A tyrosine stands among the smaller nonpolar side chains of a long helical surface, which turns charged toward one end. This is the binding site on the target, an ATPase AAA-type core domain-containing protein from Acetobacteraceae.

The target sequence, possibly a single domain, is: MPLTVNKENTDMNSIITSGITPAMIPGIRKAIEICEEYAAENCLICVDEVERLCQSNDWKDVTKHELAAIHRHQSNLCTRIADHLRAPIGEGDAA

The starting design, an 88-residue minibinder that lays two helices along the site, is: DAEASEDEEALSAKLLAKFEAIINKFLAGLEKNQKKIKAIRKKFKKAEESEDEDDEEAYKKIRKKIKEIMEDWDDMEKDFVKALAALQ

The two are predicted to dock like this:
């Protein structure tokens, strides 16, 4: 990616003050995209697992609930990593 | 002039390579944990099909492994943030 040190993508002053160079931005955006894809995938799995629990009589099975919760945990963590990456490039506070 | 510009590009490429290595290590950890979760789901399905009188021990082992995976995830997040800060 032939990026230059100028104002092409985001507020370059914000990037420089956080120690991120403009050449790093395309890689950071790709990492954000990958993290958000993992977060969305795990969120869908969690929703599907909860729906299956509602359709079965295994409601007292703590292990089934923990299996669903692990996907929620992964989704939340991936979202936090994406937010950690957005802050230094000035794209924080996703609505 | 040109020599100074080349030094800046070499420095930027070195920092980019270090940053990408940190990102790729974290992403590889993501894939590894997805495989661990899939393996645990297979063990859970096997335990459900068994329905032996003392299935609770199998479920306890599965829950212990789930907790270990969650703790490993939290450690990976801490390592990721620490490595990013060290690039400063």
């Amino acid at each position: 990616m032939p990026l230059t040190v100028n104002k092409e993508n985001t507020d370059m002053n914000s990037i420089i003050t956080s120690g991120i160079t403009p050449a790093m931005i395309p890689g950071i955006r790709k990492a954000i995209e990958i993290c958000e894809e993992y977060a969305a995938e795990n969120c869908l799995i969690c929703v599907d697992e909860v729906e299956r629990l509602c359709q079965s009589n295994d409601w007292k099975d703590v292990t089934k609930h923990e299996l669903a919760a692990i996907h929620r945990h992964q989704s939340n963590l991936c979202t936090r990593i994406a937010d950690h990456l957005r802050a230094p490039i000035g794209e924080g506070d996703a609505a | 002039d040109a020599e100074a510009s080349e030094d800046e590009e070499a420095l930027s490429a070195k920092l980019l390579a270090k940053f990408e290595a940190i990102i790729n290590k974290f992403l590889a950890g993501l894939e590894k944990n997805q495989k661990k979760i899939k393996a645990i789901r297979k063990k859970f399905k096997k335990a459900e099909e068994s329905e032996d009188e003392d299935d609770e021990e199998a479920y306890k082992k599965i829950r212990k492994k789930i907790k270990e995976i969650m703790e490993d995830w939290d450690d990976m997040e801490k390592d990721f943030v620490k490595a990013l800060a060290a690039l400063q």

All structures here are modelled, and each effect reflects a computed assessment of the interface rather than a measurement.

What does Q34L, in the binder's first helix, do? The predicted effect is negative. Leucine rests against target Y38 just as glutamine does, and binder E56 gains a contact with target W59, so the contacts leave the loss unexplained. The starting design remains the current lead.

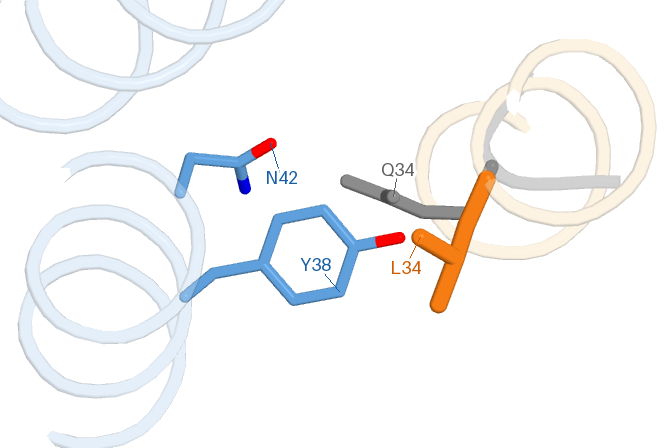
Q34L is shown beside target Y38 and N42, with the old side chain gray, the new one orange and target residues blue. The close-ups each come from a single predicted structure, whose polar contacts are dashed; a bond that most other predictions lack is treated as absent in the text.

How does F44Y, farther along that helix, fare? It is expected to enhance affinity and is carried forward. The ring still lies against target T63, K64 and L67, and the residue now hydrogen-bonds to target D61. Adding a polar partner while preserving the ring's packing probably explains the gain, although contacts also shift elsewhere.

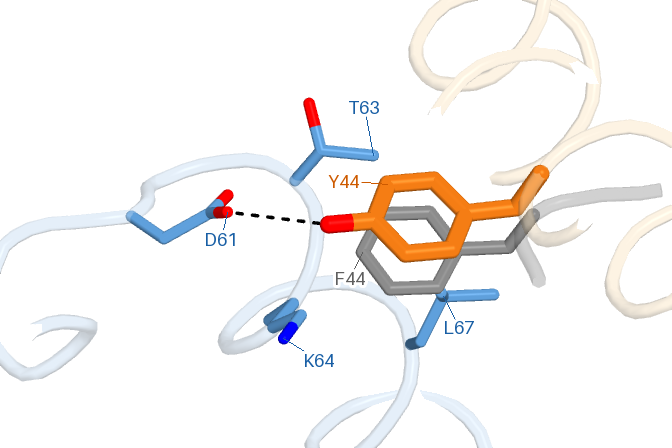
F44Y appears with target D61, T63, K64 and L67.

What about I66F, in the second helix? The calculation strongly disfavors it. Either side chain contacts target E66, L67 and I70, but hydrogen bonds elsewhere disappear, including that from binder R41 to the backbone of target L67. The larger ring may wedge the helices apart.

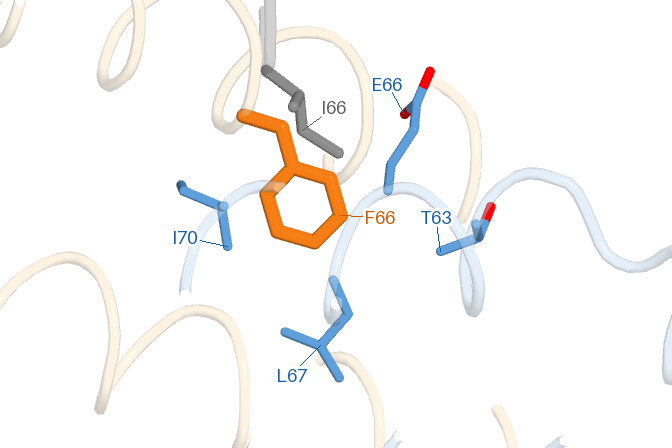
I66F is drawn among target T63, E66, L67 and I70.

What happens with I37L/Y44D/Y59T, spanning both helices? This trial is expected to reduce affinity. L37 keeps target I70 and adds H71, while position 59 still only grazes target T63. D44 forms salt bridges with target R52 and K64, but gives up the D61 hydrogen bond and some packing, and sits near negatively charged target E49. Losing the tyrosine is a plausible cause, though the substitutions are not separated.

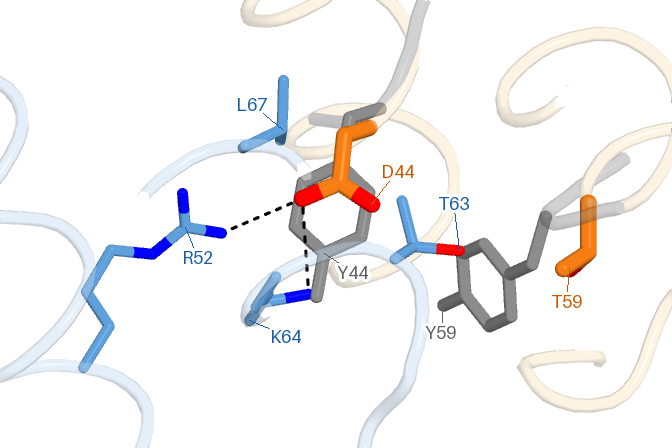
Y44D and Y59T are shown with target R52, T63, K64 and L67, the old binder overlaid on the new pose.

Does D74E, in the second helix, make a difference? Its predicted effect is negative. Aspartate hydrogen-bonds to target H73, whereas glutamate merely leans on it. The charge is identical, so the extra length probably misplaces the carboxylate.

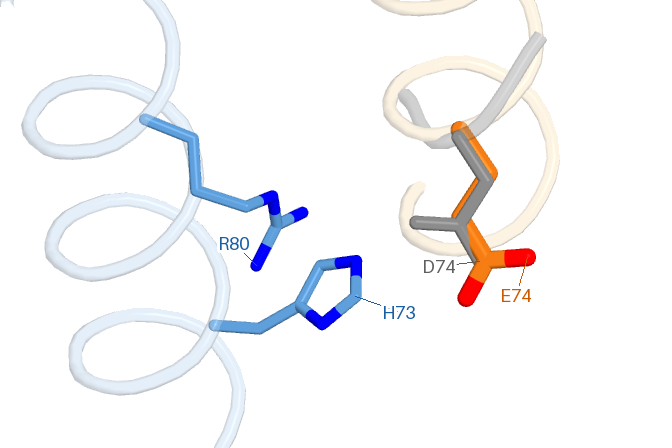
D74E is seen with target H73 and R80.

How does the second helix take I66K? The substitution is disfavored by the calculation. Lysine gains a salt bridge with target E66 but leaves target L67, and binder Y44 loses its hydrogen bond. The charge pair apparently cannot repay the disturbed fit.

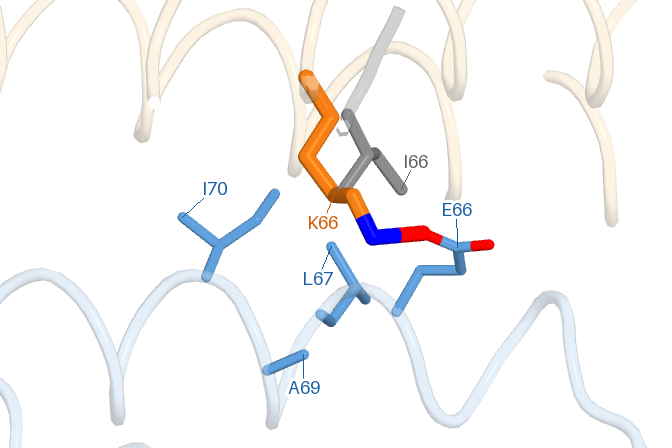
I66K appears beside target E66, L67, A69 and I70.

What follows from I37W, in the first helix? It is expected to reduce affinity sharply. Tryptophan keeps target I70 and reaches H71, but binder R41 loses its hold on target L67 and approaches the like charge of target R52. The bulky ring seems to displace its neighbor one turn away.

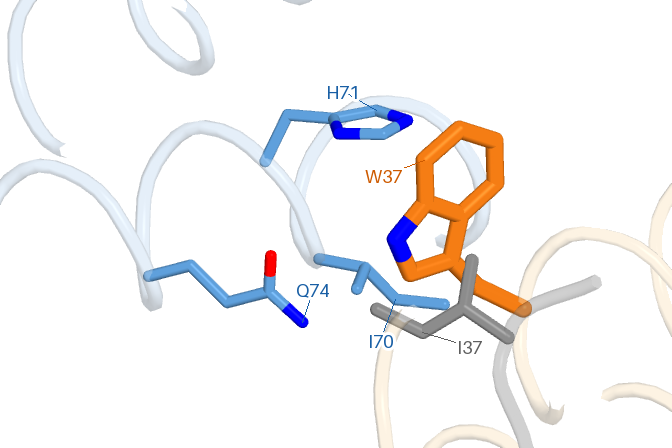
I37W is drawn with target I70, H71 and Q74.

And W73E, in the second helix? The predicted effect is positive, making this the current lead. Tryptophan lies against target H73, Q74 and L77; glutamate keeps the latter two and hydrogen-bonds to Q74. The target's amide may be better served by an acceptor than by a large ring.

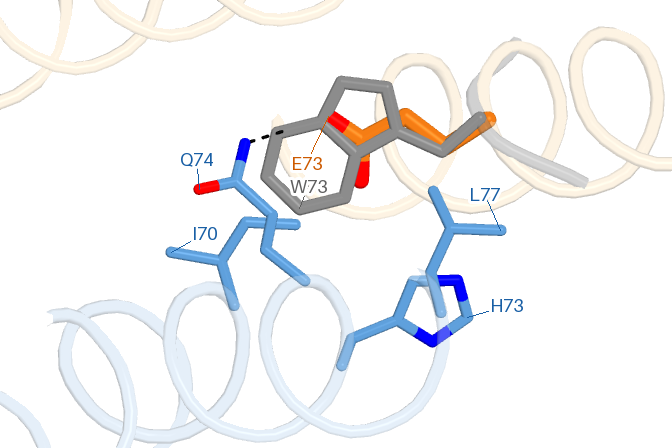
W73E is shown among target I70, H73, Q74 and L77.

What does L15K/M70V, one substitution per helix, bring? Predicted affinity is about unchanged, and the pair is dropped. Lysine loosens the contact with target M24, which binder F19 and L87 pick up. Valine retains target I70 and H73 but loses A69 and a backbone hydrogen bond with H73. Gains and losses may cancel.

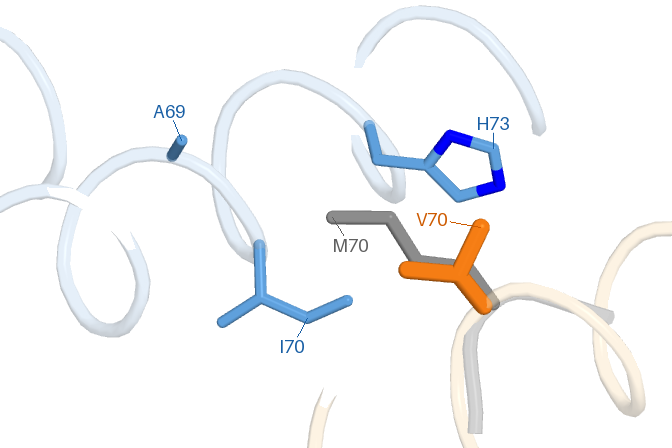
M70V appears with target A69, I70 and H73.

How does Y59F, early in the second helix, compare? The calculation is indifferent, so tyrosine stays. Both rings only brush target T63, suggesting that the hydroxyl contributes little to the interface.

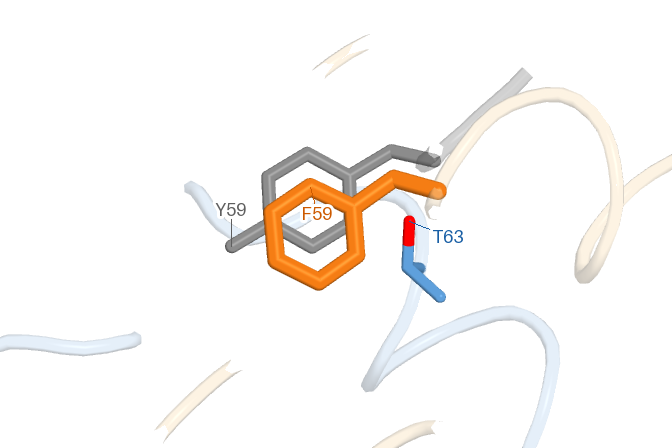
Y59F is seen beside target T63.

What comes of R63K, one turn along? It is heavily disfavored by the calculation. Arginine lies against target T63 and E66 and hydrogen-bonds to T63, while lysine keeps only the E66 contact. The reach and hydrogen-bonding geometry of arginine appear to supply something that positive charge alone cannot.

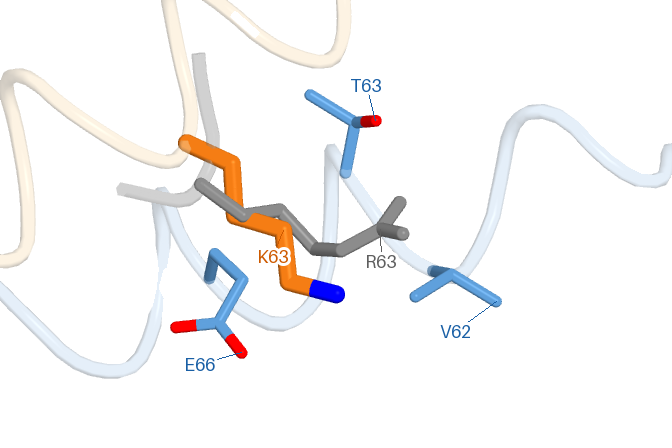
R63K is drawn with target V62, T63 and E66.

Where does N33L, in the first helix, lead? The predicted effect is strongly negative. Both side chains hardly reach target Q74, so direct contacts offer no explanation. Elsewhere, binder F26 leaves target C78 and binder R41 loses its bond to the backbone of target L67, which may signal a shifted pose.

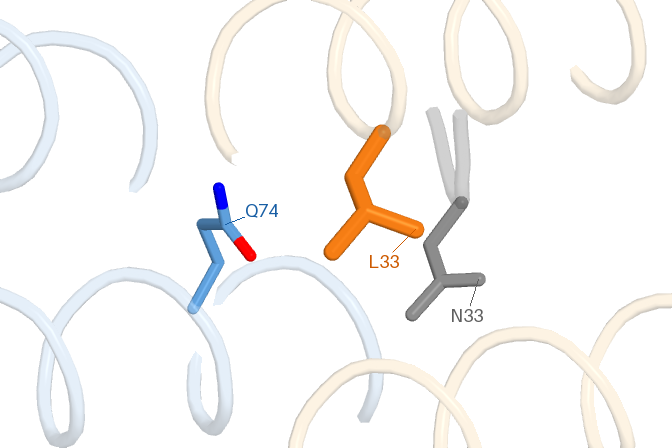
N33L is shown near target Q74.

What is the effect of L27F/K67R/M70A, across both helices? The combination is favored by the calculation and becomes the current lead. F27 keeps target I34 and trades Y38 for C35. R67 forms a salt bridge with target E66, where lysine has no consistent partner. A70 gives up target A69 and I70 but preserves the packing and backbone hydrogen bond with H73. No single substitution can take the credit.

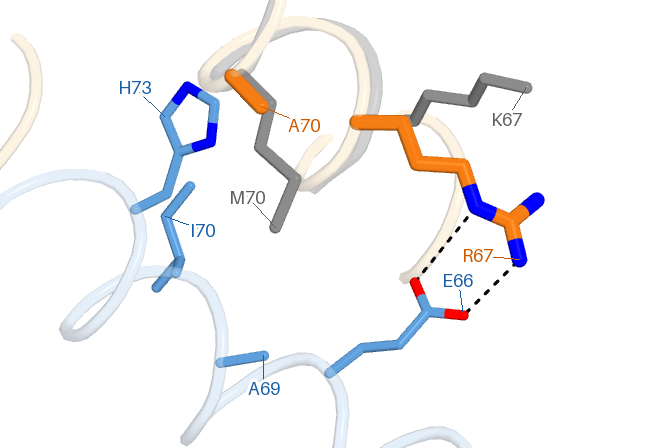
M70A and K67R appear with target E66, A69, I70 and H73.

Does V81S, late in the second helix, change anything? Little change in affinity is expected, and valine is retained. Serine replaces packing against target H84 with a hydrogen bond to it, apparently an even exchange with a ring that can do both.

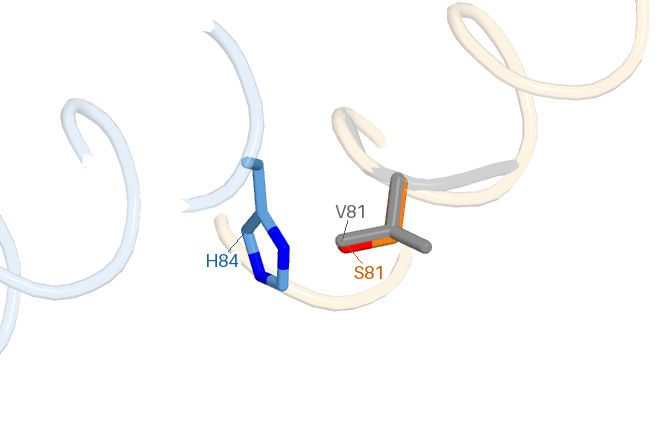
V81S is drawn beside target H84.

How does L30F/L84F, with a new ring on each helix, turn out? It is expected to enhance affinity, and both substitutions are kept. Where L30 touches only target Y38, F30 also reaches Q74, L77 and C78. Position 84 moves from target H84 to I20, L85 and P88, and binder E31 gains a hydrogen bond to target Y38. Either ring, or both, may fill nonpolar space that leucine leaves open.

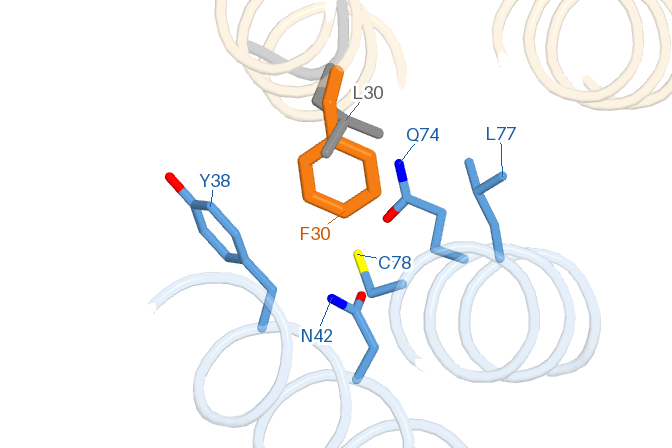
L30F is shown among target Y38, N42, Q74, L77 and C78.

What does I66V do in the second helix? The predicted effect is neutral, so isoleucine stays. Valine keeps target I70 while losing E66 and L67. Alongside the phenylalanine and lysine results, this suggests that a compact nonpolar side chain matters more here than any one of those lost contacts.

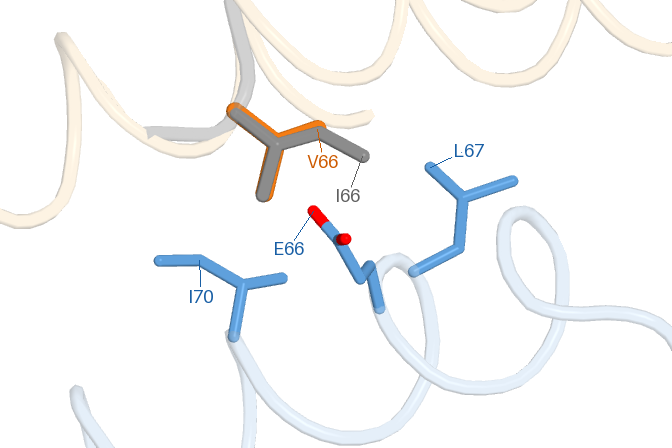
I66V appears with target E66, L67 and I70.

The best design overall carries L27F/L30F/F44Y/K67R/M70A/W73E/L84F. The calculation greatly favors it over the start and models its interface with confidence.

Its sequence is: DAEASEDEEALSAKLLAKFEAIINKFFAGFEKNQKKIKAIRKKYKKAEESEDEDDEEAYKKIRKKIREIAEDEDDMEKDFVKAFAALQ

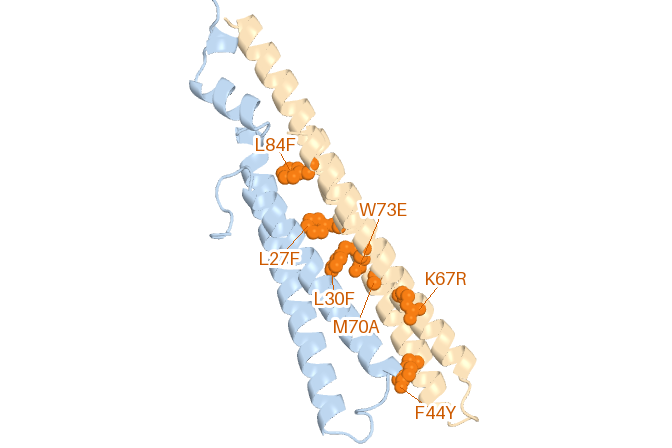
The whole final complex shows the target in pale blue and the binder in pale orange, with side chains that differ from the start as orange spheres.

Against this target, the predictions favor broad aromatic coverage of the nonpolar stretch. Binder F19, F26, F27, F30, F80 and F84 cover the surface around target M24, Y38, L77 and L85, although the added rings are tested only in combinations. Beside target I70, the preference is for modest aliphatic side chains: isoleucine at binder position 37, and isoleucine or valine at 66.

Polar positions are predicted to need the right reach: binder Y44 for target D61, binder R63 for target T63, binder E73 for target Q74 and binder D74 for target H73. Binder R41, never itself substituted, links target E49, L67 and H71 and is disturbed in several disfavored designs. Binder positions 59 and 81 look more tolerant. The calculations argue against bulky rings at 37 and 66, lysine at 63 or 66, leucine at 33 or 34, and a longer acid at 74.